A surface that mixes charged and nonpolar groups poses a chemical problem: a binder must cover the nonpolar ones without stranding the charges away from water. Here that surface, built from helices and loops, belongs to a PIN domain-containing protein from the TACK group, and the binder is an antibody Fv. All structures and binding outcomes below are computed, not measured.

Target sequence: MLLESDVFIAYMKKEDWLKKVATAIIDAVEKGRLRPVQASTEVFHELYYVFSDYAPLQTIMANEAKIATIKNLNYIAPEYITYLTALSIMDTYGITSIFDAIYAATALSANVPDHTIISTDEKYDFIKGLKRIDPQKLKI

Starting design: VH: QVQLKESGPGLVQPSQTLSLTCTVSGFSLTDYRMNWVRQATGRGLEWMGGVLLDGSAAYNSALKSRLTITRDTSKSQVFLKMHSLQSEDTATYYCARDFRLDSRYRMGASAWGQGTTVTVSS VL: DIQMTQSPASLSASLGETVTIECRASEDIFNKLAWYQQKPGKSPQLLIYNANNLETGVPSRFSGSGSGTQYSLKINSLQSEDVASYFCQHHYGTLRTFGGGTKLELK

Modelled complex:
Amino acid sequence: MLLESDVFIAYMKKEDWLKKVATAIIDAVEKGRLRPVQASTEVFHELYYVFSDYAPLQTIMANEAKIATIKNLNYIAPEYITYLTALSIMDTYGITSIFDAIYAATALSANVPDHTIISTDEKYDFIKGLKRIDPQKLKI
Amino acid sequence: QVQLKESGPGLVQPSQTLSLTCTVSGFSLTDYRMNWVRQATGRGLEWMGGVLLDGSAAYNSALKSRLTITRDTSKSQVFLKMHSLQSEDTATYYCARDFRLDSRYRMGASAWGQGTTVTVSS
Amino acid sequence: DIQMTQSPASLSASLGETVTIECRASEDIFNKLAWYQQKPGKSPQLLIYNANNLETGVPSRFSGSGSGTQYSLKINSLQSEDVASYFCQHHYGTLRTFGGGTKLELK
């Protein structure tokens, strides 16, 4: 299963409505209770994009370094086909975020065999072949 | 319910220091970027500066030398101090809250206070 | 600081007309642009965020467009309640800058 950026955003913030759930998921990943769990390396790019208007660069660097050290979390780097698949998803389903489309394309790849994404974003429910689990409903 | 309220002196003398407080309710300051914006009568909006998510501040470069913006998250307050007031600083002063940072990425001042009018006159 | 140039400074139009307000940034702001409406004696209100997304409760006759350094606010079928001042603002990075504003009046 693939963790989407909303889990990481909530985990990085001091307070967030999803913070307790995100922290529990990351703890379960680190202790091996939830596996296999993966993320896209595009999460680092999106976190910069989202935080850059809210926090100085040094704060962003510290938070991304923390994400990079999560034990037992496997990162998948996009290949060129991931990007082309993401554009096709954007066109087919009217998705406007390239990041959301990359996560969908990654979750639909052979690297994520269960084709499952952990996200609060209901837009993933409409993508053929993709299963979404709300982080709040994930059994850990 | 989200509320923002500016408070401070209505009349100050030239060369004095302005101190304004924005008191907020219905949300946590740790989740939001906050802004101070002023408007002289019949003039446009001027972004003065803001407090970022980590509590650091960003400033309009024209005001930076005399402006300090801070917050106290436990009191739900954002502060503005501006030194060396002149008549040109006569304006309505607003505090404004940006959207919460989340994966939907929306940016802009989605909530505003009513403003407080400050007159700089001897 | 990124400069924002807004035009026209004032605009007169009749009810039912379509009006367009322009905003130019001194450098690329990557669609990180907001539009605000301010009615006389009131606080500003957010109309459009991220260049082209309507804020909740904003009528669909308002629309935003543009990219790079050039952005526009369009008001279709002008209504009397649209008499206001309009401001663009970039939100790229930690700094913000408003455009000079456009005062919209009825003919």
């Amino acid at each position: 299963m693939l963790l989407e950026s909303d889990v990481f955003i909530a985990y990085m913030k001091k307070e967030d409505w999803l913070k307790k759930v995100a922290t529990a998921i990351i703890d379960a990943v680190e202790k091996g209770r939830l596996r296999p769990v993966q993320a896209s390396t595009e999460v680092f790019h999106e976190l910069y994009y989202v935080f850059s208007d809210y926090a100085p660069l040094q704060t962003i660097m510290a938070n991304e370094a923390k994400i990079a050290t999560i034990k037992n979390l496997n990162y998948i780097a996009p290949e060129y086909i991931t990007y082309l698949t993401a554009l096709s998803i954007m066109d087919t389903y009217g998705i406007t975020s390239i990041f959301d489309a990359i996560y969908a394309a990654t979750a639909l790849s052979a690297n994520v065999p269960d084709h499952t994404i952990i996200s609060t974003d209901e837009k993933y429910d409409f993508i053929k072949g993709l299963k979404r689990i709300d982080p709040q409903k994930l059994k850990i | 319910q989200v509320q923002l309220k500016e408070s401070g002196p209505g009349l100050v003398q030239p060369s004095q220091t302005l101190s304004l407080t924005c008191t907020v309710s219905g949300f946590s300051l740790t989740d939001y970027r906050m802004n101070w914006v002023r408007q002289a009568t019949g003039r446009g909006l001027e972004w003065m500066g803001g407090v970022l998510l980590d509590g650091s501040a960003a400033y309009n470069s024209a005001l930076k030398s005399r402006l300090t913006i801070t917050r106290d998250t436990s009191k739900s307050q954002v502060f503005l101090k501006m030194h060396s007031l002149q008549s040109e600083d006569t304006a309505t002063y607003y505090c404004a809250r940006d959207f919460r940072l989340d994966s939907r990425y929306r940016m802009g001042a989605s909530a505003w206070g009513q403003g407080t009018t400050v007159t700089v006159s001897s | 600081d990124i400069q924002m140039t807004q035009s026209p400074a004032s605009l007169s139009a009749s009810l039912g007309e379509t009006v367009t307000i322009e905003c130019r940034a001194s450098e690329d702001i990557f669609n990180k642009l907001a539009w605000y409406q301010q009615k006389p004696g009131k606080s500003p209100q957010l109309l459009i965020y991220n260049a082209n997304n309507l804020e909740t409760g904003v009528p669909s006759r308002f629309s935003g467009s543009g990219s790079g350094t050039q952005y526009s606010l369009k008001i279709n079928s002008l209504q009397s309640e649209d008499v206001a001042s309009y401001f663009c603002q970039h939100h790229y990075g930690t700094l913000r800058t408003f455009g000079g504003g456009t005062k919209l009046e009825l003919k």

The prefixes H: and L: mark the binder's heavy and light chains, and unprefixed residues are the target's. Numbering is sequential along each chain. Each round edits the best design so far, called the reference.

## Round 1

H:Arg33→Tyr, in CDR-H1, scores below the starting reference. Arginine hydrogen-bonds to the Asp53 backbone and rests against Tyr54. The variant has no reliable modelled pose, but a rigid tyrosine probably cannot reproduce that bond.

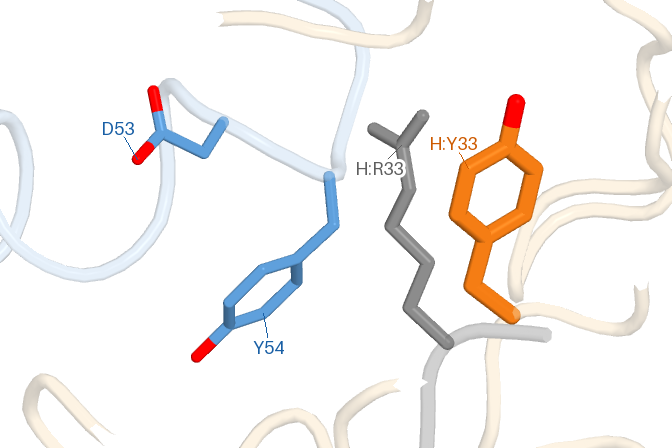
H:Arg33→Tyr beside Asp53 and Tyr54, with the old side chain gray, the new one orange and target residues blue. Here and below, any dashes link polar atoms that lie close in one sampled model; the text goes by what most predictions agree on, which may be fewer bonds.

## Round 2

L:Tyr92→Trp, in CDR-L3, is predicted to bind more weakly. Tyrosine only grazes Asp53 and the variant's pose is uncertain, so the contacts do not explain the loss.

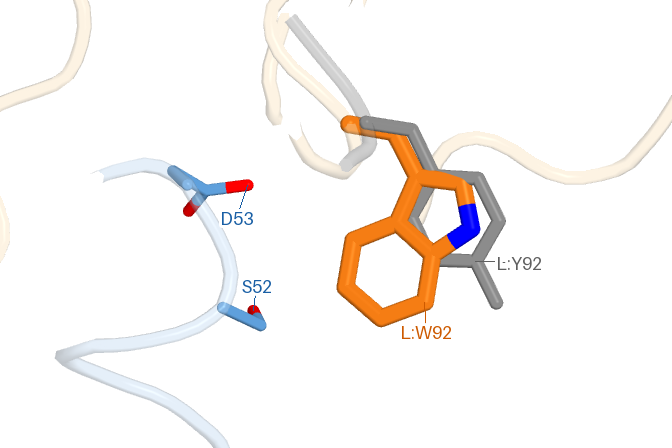
L:Tyr92→Trp near Ser52 and Asp53.

## Round 3

H:Asp54→Thr, in CDR-H2, scores below the reference. Aspartate lies against Pro56 and hydrogen-bonds to Thr59. Branched, neutral threonine may be a poorer partner, though its placement is unresolved.

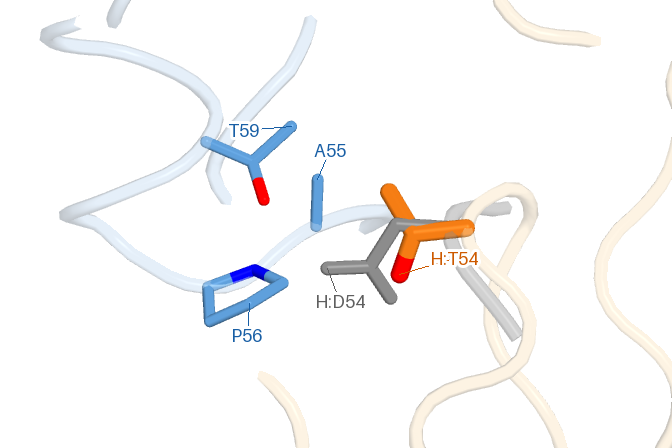
H:Asp54→Thr, laid onto the reference pose, with Ala55, Pro56 and Thr59.

## Round 4

With L:Gly93→Ser, in CDR-L3, predicted binding weakens. The glycine backbone hydrogen-bonds to Asp53. No dependable pose emerges for serine, whose side chain may crowd this approach.

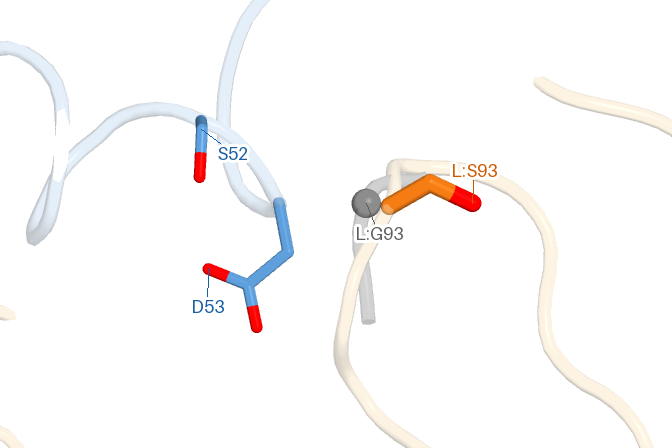
L:Gly93→Ser near Ser52 and Asp53.

## Round 5

L:Thr94→Leu is predicted to bind more tightly and becomes the reference. Threonine merely brushes Ser52 and Ala55, whereas leucine settles against Asp53, Ala55 and Pro56. The added nonpolar contact apparently outweighs the packing that H:Leu52 loses with Tyr54 and Ala55.

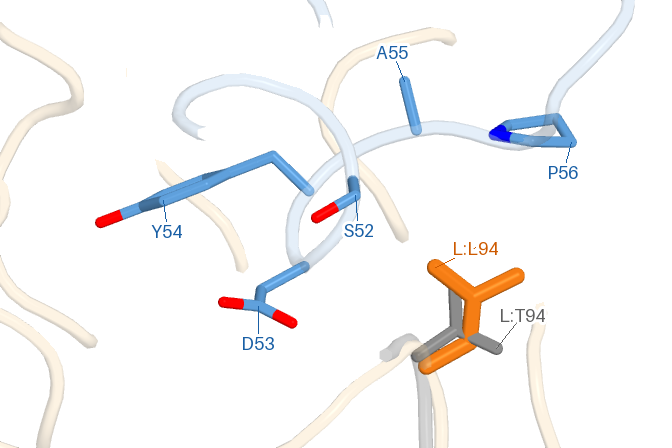
L:Thr94→Leu with the target stretch from Ser52 to Pro56.

## Round 6

H:Arg100→Pro, in CDR-H3, scores about level with the reference and is set aside. Proline, which just reaches Tyr54, gives up a salt bridge to Asp16 but removes a positive charge near Lys13. H:Asp31 gains hydrogen bonds to the target backbone while H:Thr30 loses its bond to Glu15. These changes plausibly cancel.

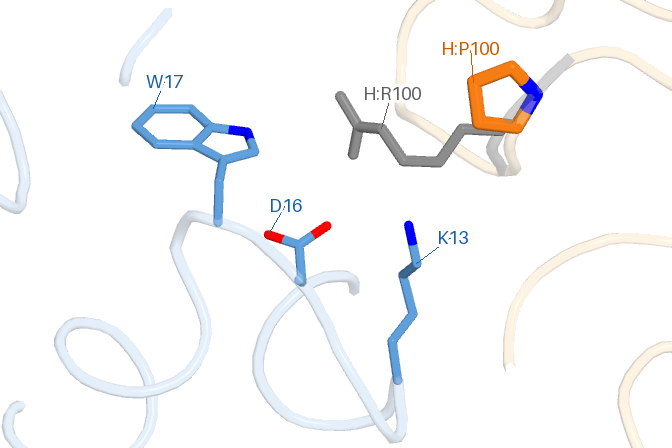
H:Arg100→Pro with Lys13, Asp16 and Trp17.

## Round 7

Together, H:Arg33→Thr, H:Leu52→Val and L:Tyr92→Trp score below the reference. Of the replaced residues, only arginine makes substantial contacts, and threonine is probably too short to reach the Asp53 backbone. However, the pose is uncertain and the tryptophan is unfavorable by itself, so blame cannot be apportioned.

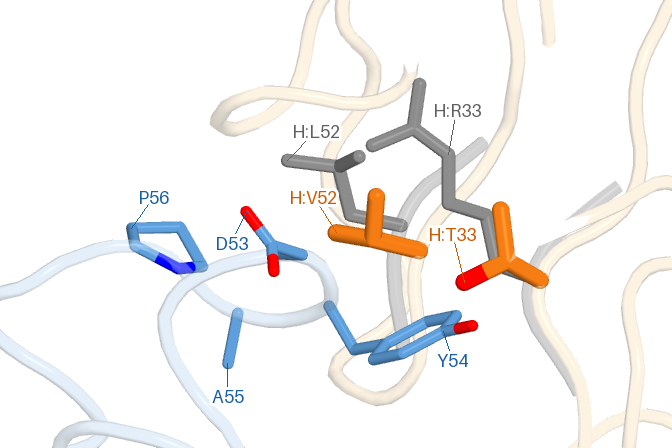
H:Arg33→Thr and H:Leu52→Val with the target stretch from Asp53 to Pro56.

## Round 8

L:Lys32→Pro, in CDR-L1, is predicted to bind more weakly. Lysine leans on Tyr49 and forms a salt bridge with Asp53. The variant cannot be placed reliably, but losing that charge pair is a likely cost.

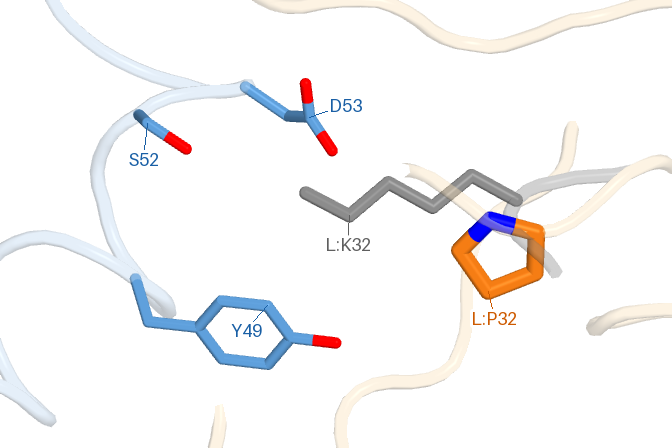
L:Lys32→Pro with Tyr49, Ser52 and Asp53.

## Round 9

H:Ser28→His, in CDR-H1, leaves predicted binding about the same and is not kept. Serine's hydrogen bond to Glu15 gives way to a glancing contact, perhaps offset by new packing between H:Asp54 and Thr59.

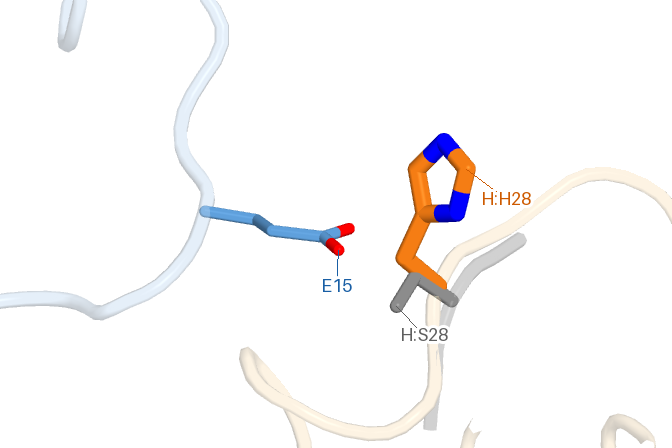
H:Ser28→His beside Glu15.

## Round 10

H:Asp102→Val, in CDR-H3, roughly ties with the reference, which stands. Both side chains only skim Val50, suggesting a peripheral position. Elsewhere, CDR-H2 gains packing against Pro56 and Thr59, while other heavy-chain contacts with Glu15, Asp16 and Tyr54 lapse.

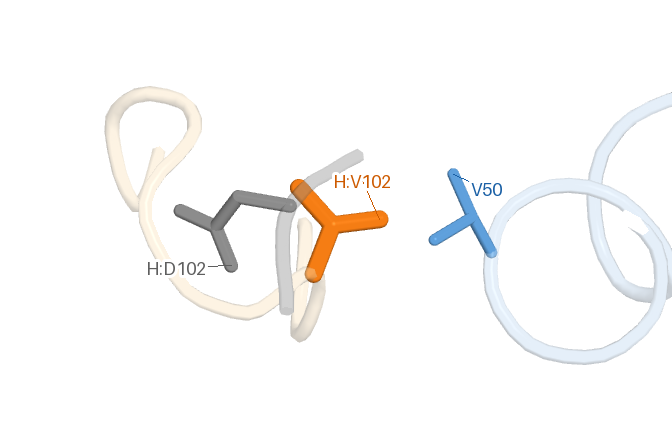
H:Asp102→Val near Val50, with the old binder laid onto the new pose.

## Round 11

The combination of H:Leu101→Asp, H:Arg106→Val, L:Lys32→Asn and L:Gly93→Lys scores far below the reference. It puts a charge where leucine meets Val50, Phe51 and Tyr54, removes a salt bridge to Asp53, and alters residues whose backbones bond to Tyr54 and Asp53. Any of these could contribute, and no trustworthy pose is available.

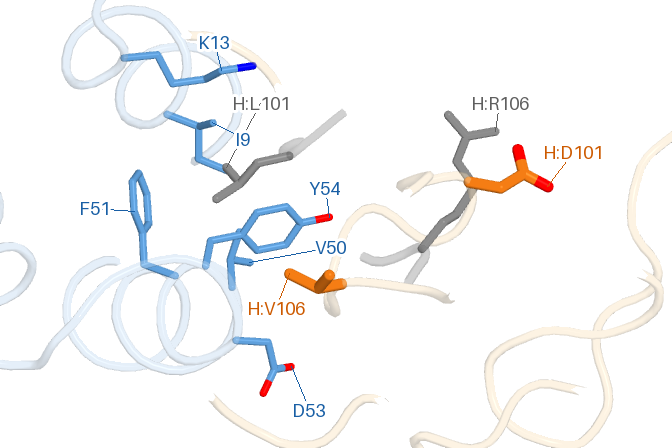
H:Leu101→Asp and H:Arg106→Val, laid onto the reference pose, with Lys13, Val50, Phe51, Asp53 and Tyr54.

## Round 12

H:Leu101→Pro, in CDR-H3, is predicted to bind far more tightly and is carried forward. Proline keeps the backbone hydrogen bond to Lys13 and the packing against Phe51 and Tyr54, though not Val50. H:Asp31 gains bonds to the Lys14 and Glu15 backbones and H:Leu52 meets Pro56, while H:Thr30 loses its bond to Glu15 and L:Lys32 its packing against Tyr49. Proline's own contacts do not explain so large a gain; its ring may hold the loop in a favorable shape while keeping the position nonpolar.

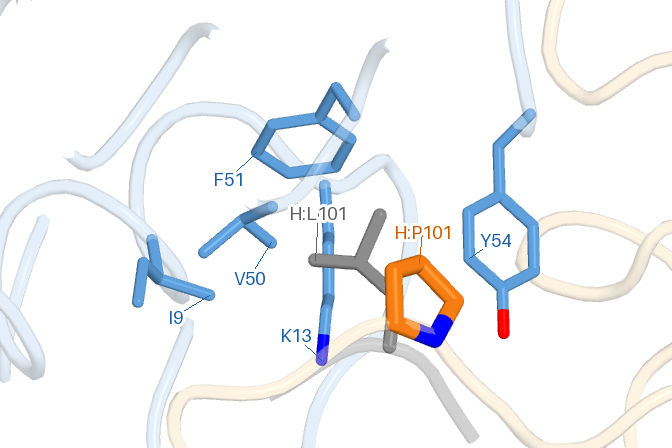
H:Leu101→Pro with Ile9, Lys13, Val50, Phe51 and Tyr54.

## Round 13

L:Leu94→Phe scores far below the new reference. The ring keeps contact with Asp53 and Ala55 and adds Pro56. Yet the hydrogen bonds from L:Arg96 to Asp53 and from H:Asp31 to Lys14 disappear, as does H:Asp54's packing against Thr59. The extra bulk seems to disturb the wider fit.

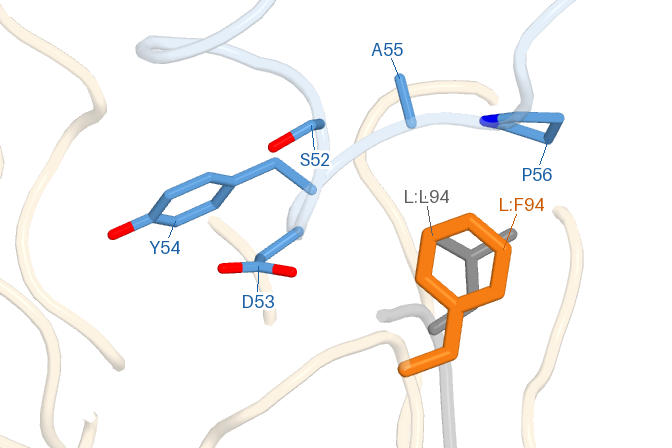
L:Leu94→Phe with the target stretch from Ser52 to Pro56.

## Round 14

H:Ser103→Lys, in CDR-H3, scores above the reference and replaces it. Serine scarcely reaches Ile9 and Glu46. Lysine forms salt bridges with Glu4, Glu46 and Asp100, hydrogen-bonds to Ser5, and lies along Asp6 and Ile9. Its length and positive charge appear well matched to this acidic cluster.

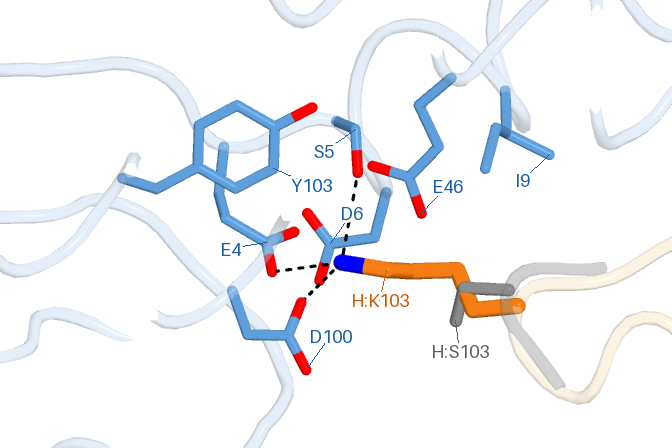
H:Ser103→Lys with Glu4, Ser5, Asp6, Ile9, Glu46 and Asp100.

## Round 15

H:Arg106→Lys, in CDR-H3, scores on a par with the reference, so arginine stays. Both residues hydrogen-bond to Tyr54 through their backbone, which probably explains the tolerance.

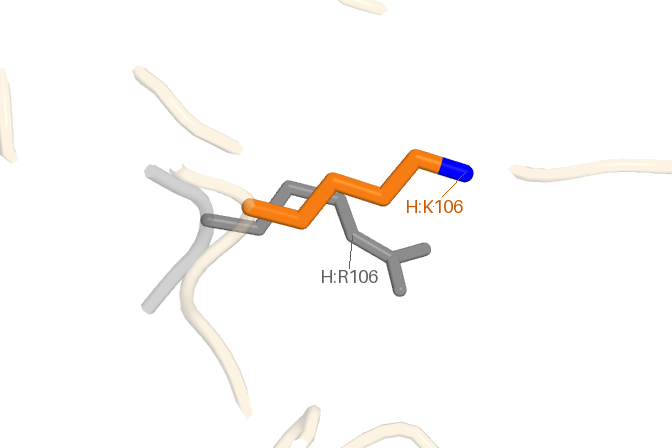
H:Arg106→Lys, with no target residue near enough to be drawn.

## Round 16

With H:Thr30→Asp, H:Arg100→Pro, L:Asn52→Asp and L:Leu95→Val, the design is predicted to bind more tightly, and all four edits are kept. H:Asp30 retains contact with Lys14 and adds Glu15, despite their shared negative charge in the latter pair, while H:Ser28 loses its hydrogen bond to Glu15. Proline sheds arginine's bonds to Glu15 and Asp16 along with its likely repulsion from Lys13. Neither light-chain position makes lasting target contact. The contacts offer no clear explanation, and no single edit can be credited.

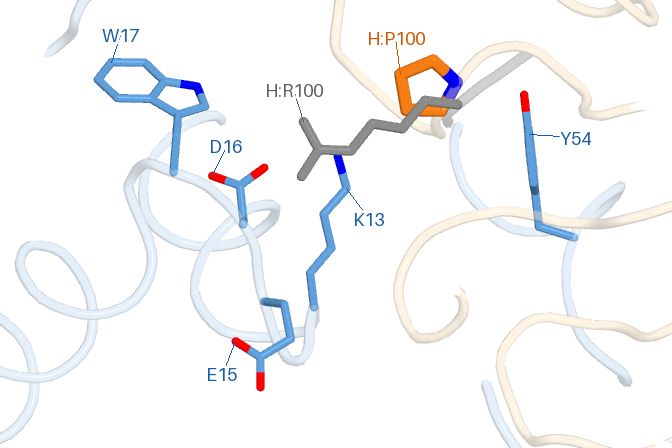
H:Arg100→Pro with Lys13, Glu15, Asp16, Trp17 and Tyr54.

## Round 17

H:Asp30→Lys, H:Met107→Ser and L:Tyr92→Lys jointly score above the reference and are retained. H:Lys30 turns the like-charge encounter with Glu15 into a salt bridge, H:Ser28 regains its hydrogen bond, and H:Pro101 reaches Val50. H:Ser107 gives up methionine's packing against Asp53 and Tyr54, while L:Lys92, like tyrosine, only grazes Asp53. The charge reversal is a plausible contributor, but it is not tested alone.

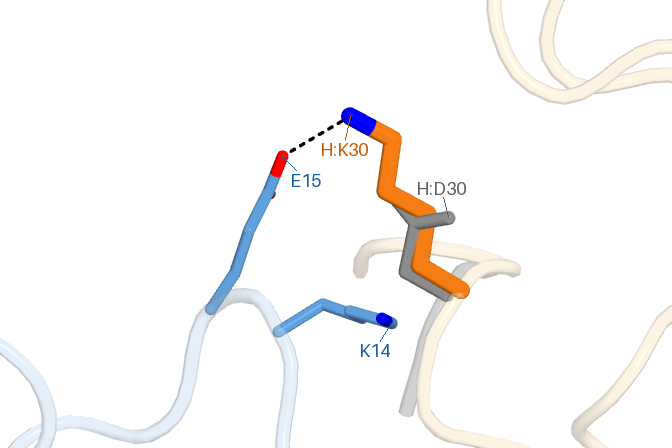
H:Asp30→Lys with Lys14 and Glu15.

## What the target asks of a binder

The design from round 17 is the best overall. It scores far above the start, and its interface is predicted with confidence.

Final design: VH: QVQLKESGPGLVQPSQTLSLTCTVSGFSLKDYRMNWVRQATGRGLEWMGGVLLDGSAAYNSALKSRLTITRDTSKSQVFLKMHSLQSEDTATYYCARDFPPDKRYRSGASAWGQGTTVTVSS VL: DIQMTQSPASLSASLGETVTIECRASEDIFNKLAWYQQKPGKSPQLLIYNADNLETGVPSRFSGSGSGTQYSLKINSLQSEDVASYFCQHHKGLVRTFGGGTKLELK

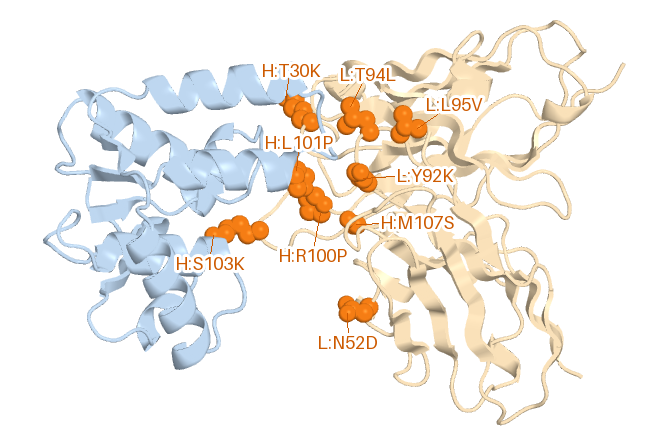
The final complex, with the target pale blue, the binder pale orange and side chains that differ from the start as orange spheres.

The predictions favor a binder that surrounds the target loop from Asp53 to Pro56. Its polar partners are the long, basic H:Arg33, L:Lys32 and L:Arg96, the small L:Gly93, and H:Asp54 at nearby Thr59. Backbone hydrogen bonds from H:Leu53, H:Phe99 and H:Arg106 hold Tyr54, and a medium-sized aliphatic side chain, L:Leu94, covers Ala55.

In CDR-H3, they favor the rigid, nonpolar H:Pro101 against Phe51 and Tyr54, and the long, positive H:Lys103 among Glu4, Glu46 and Asp100. In CDR-H1, polar residues meet the stretch from Lys13 to Glu15, although support for H:Lys30 comes only from combined edits.

The predictions argue against replacing H:Arg33, H:Asp54, L:Lys32 or L:Gly93 with the residues tried here, and against the bulky L:Trp92 and L:Phe94. On weaker evidence, they also discourage placing a negative charge against Val50 and Phe51.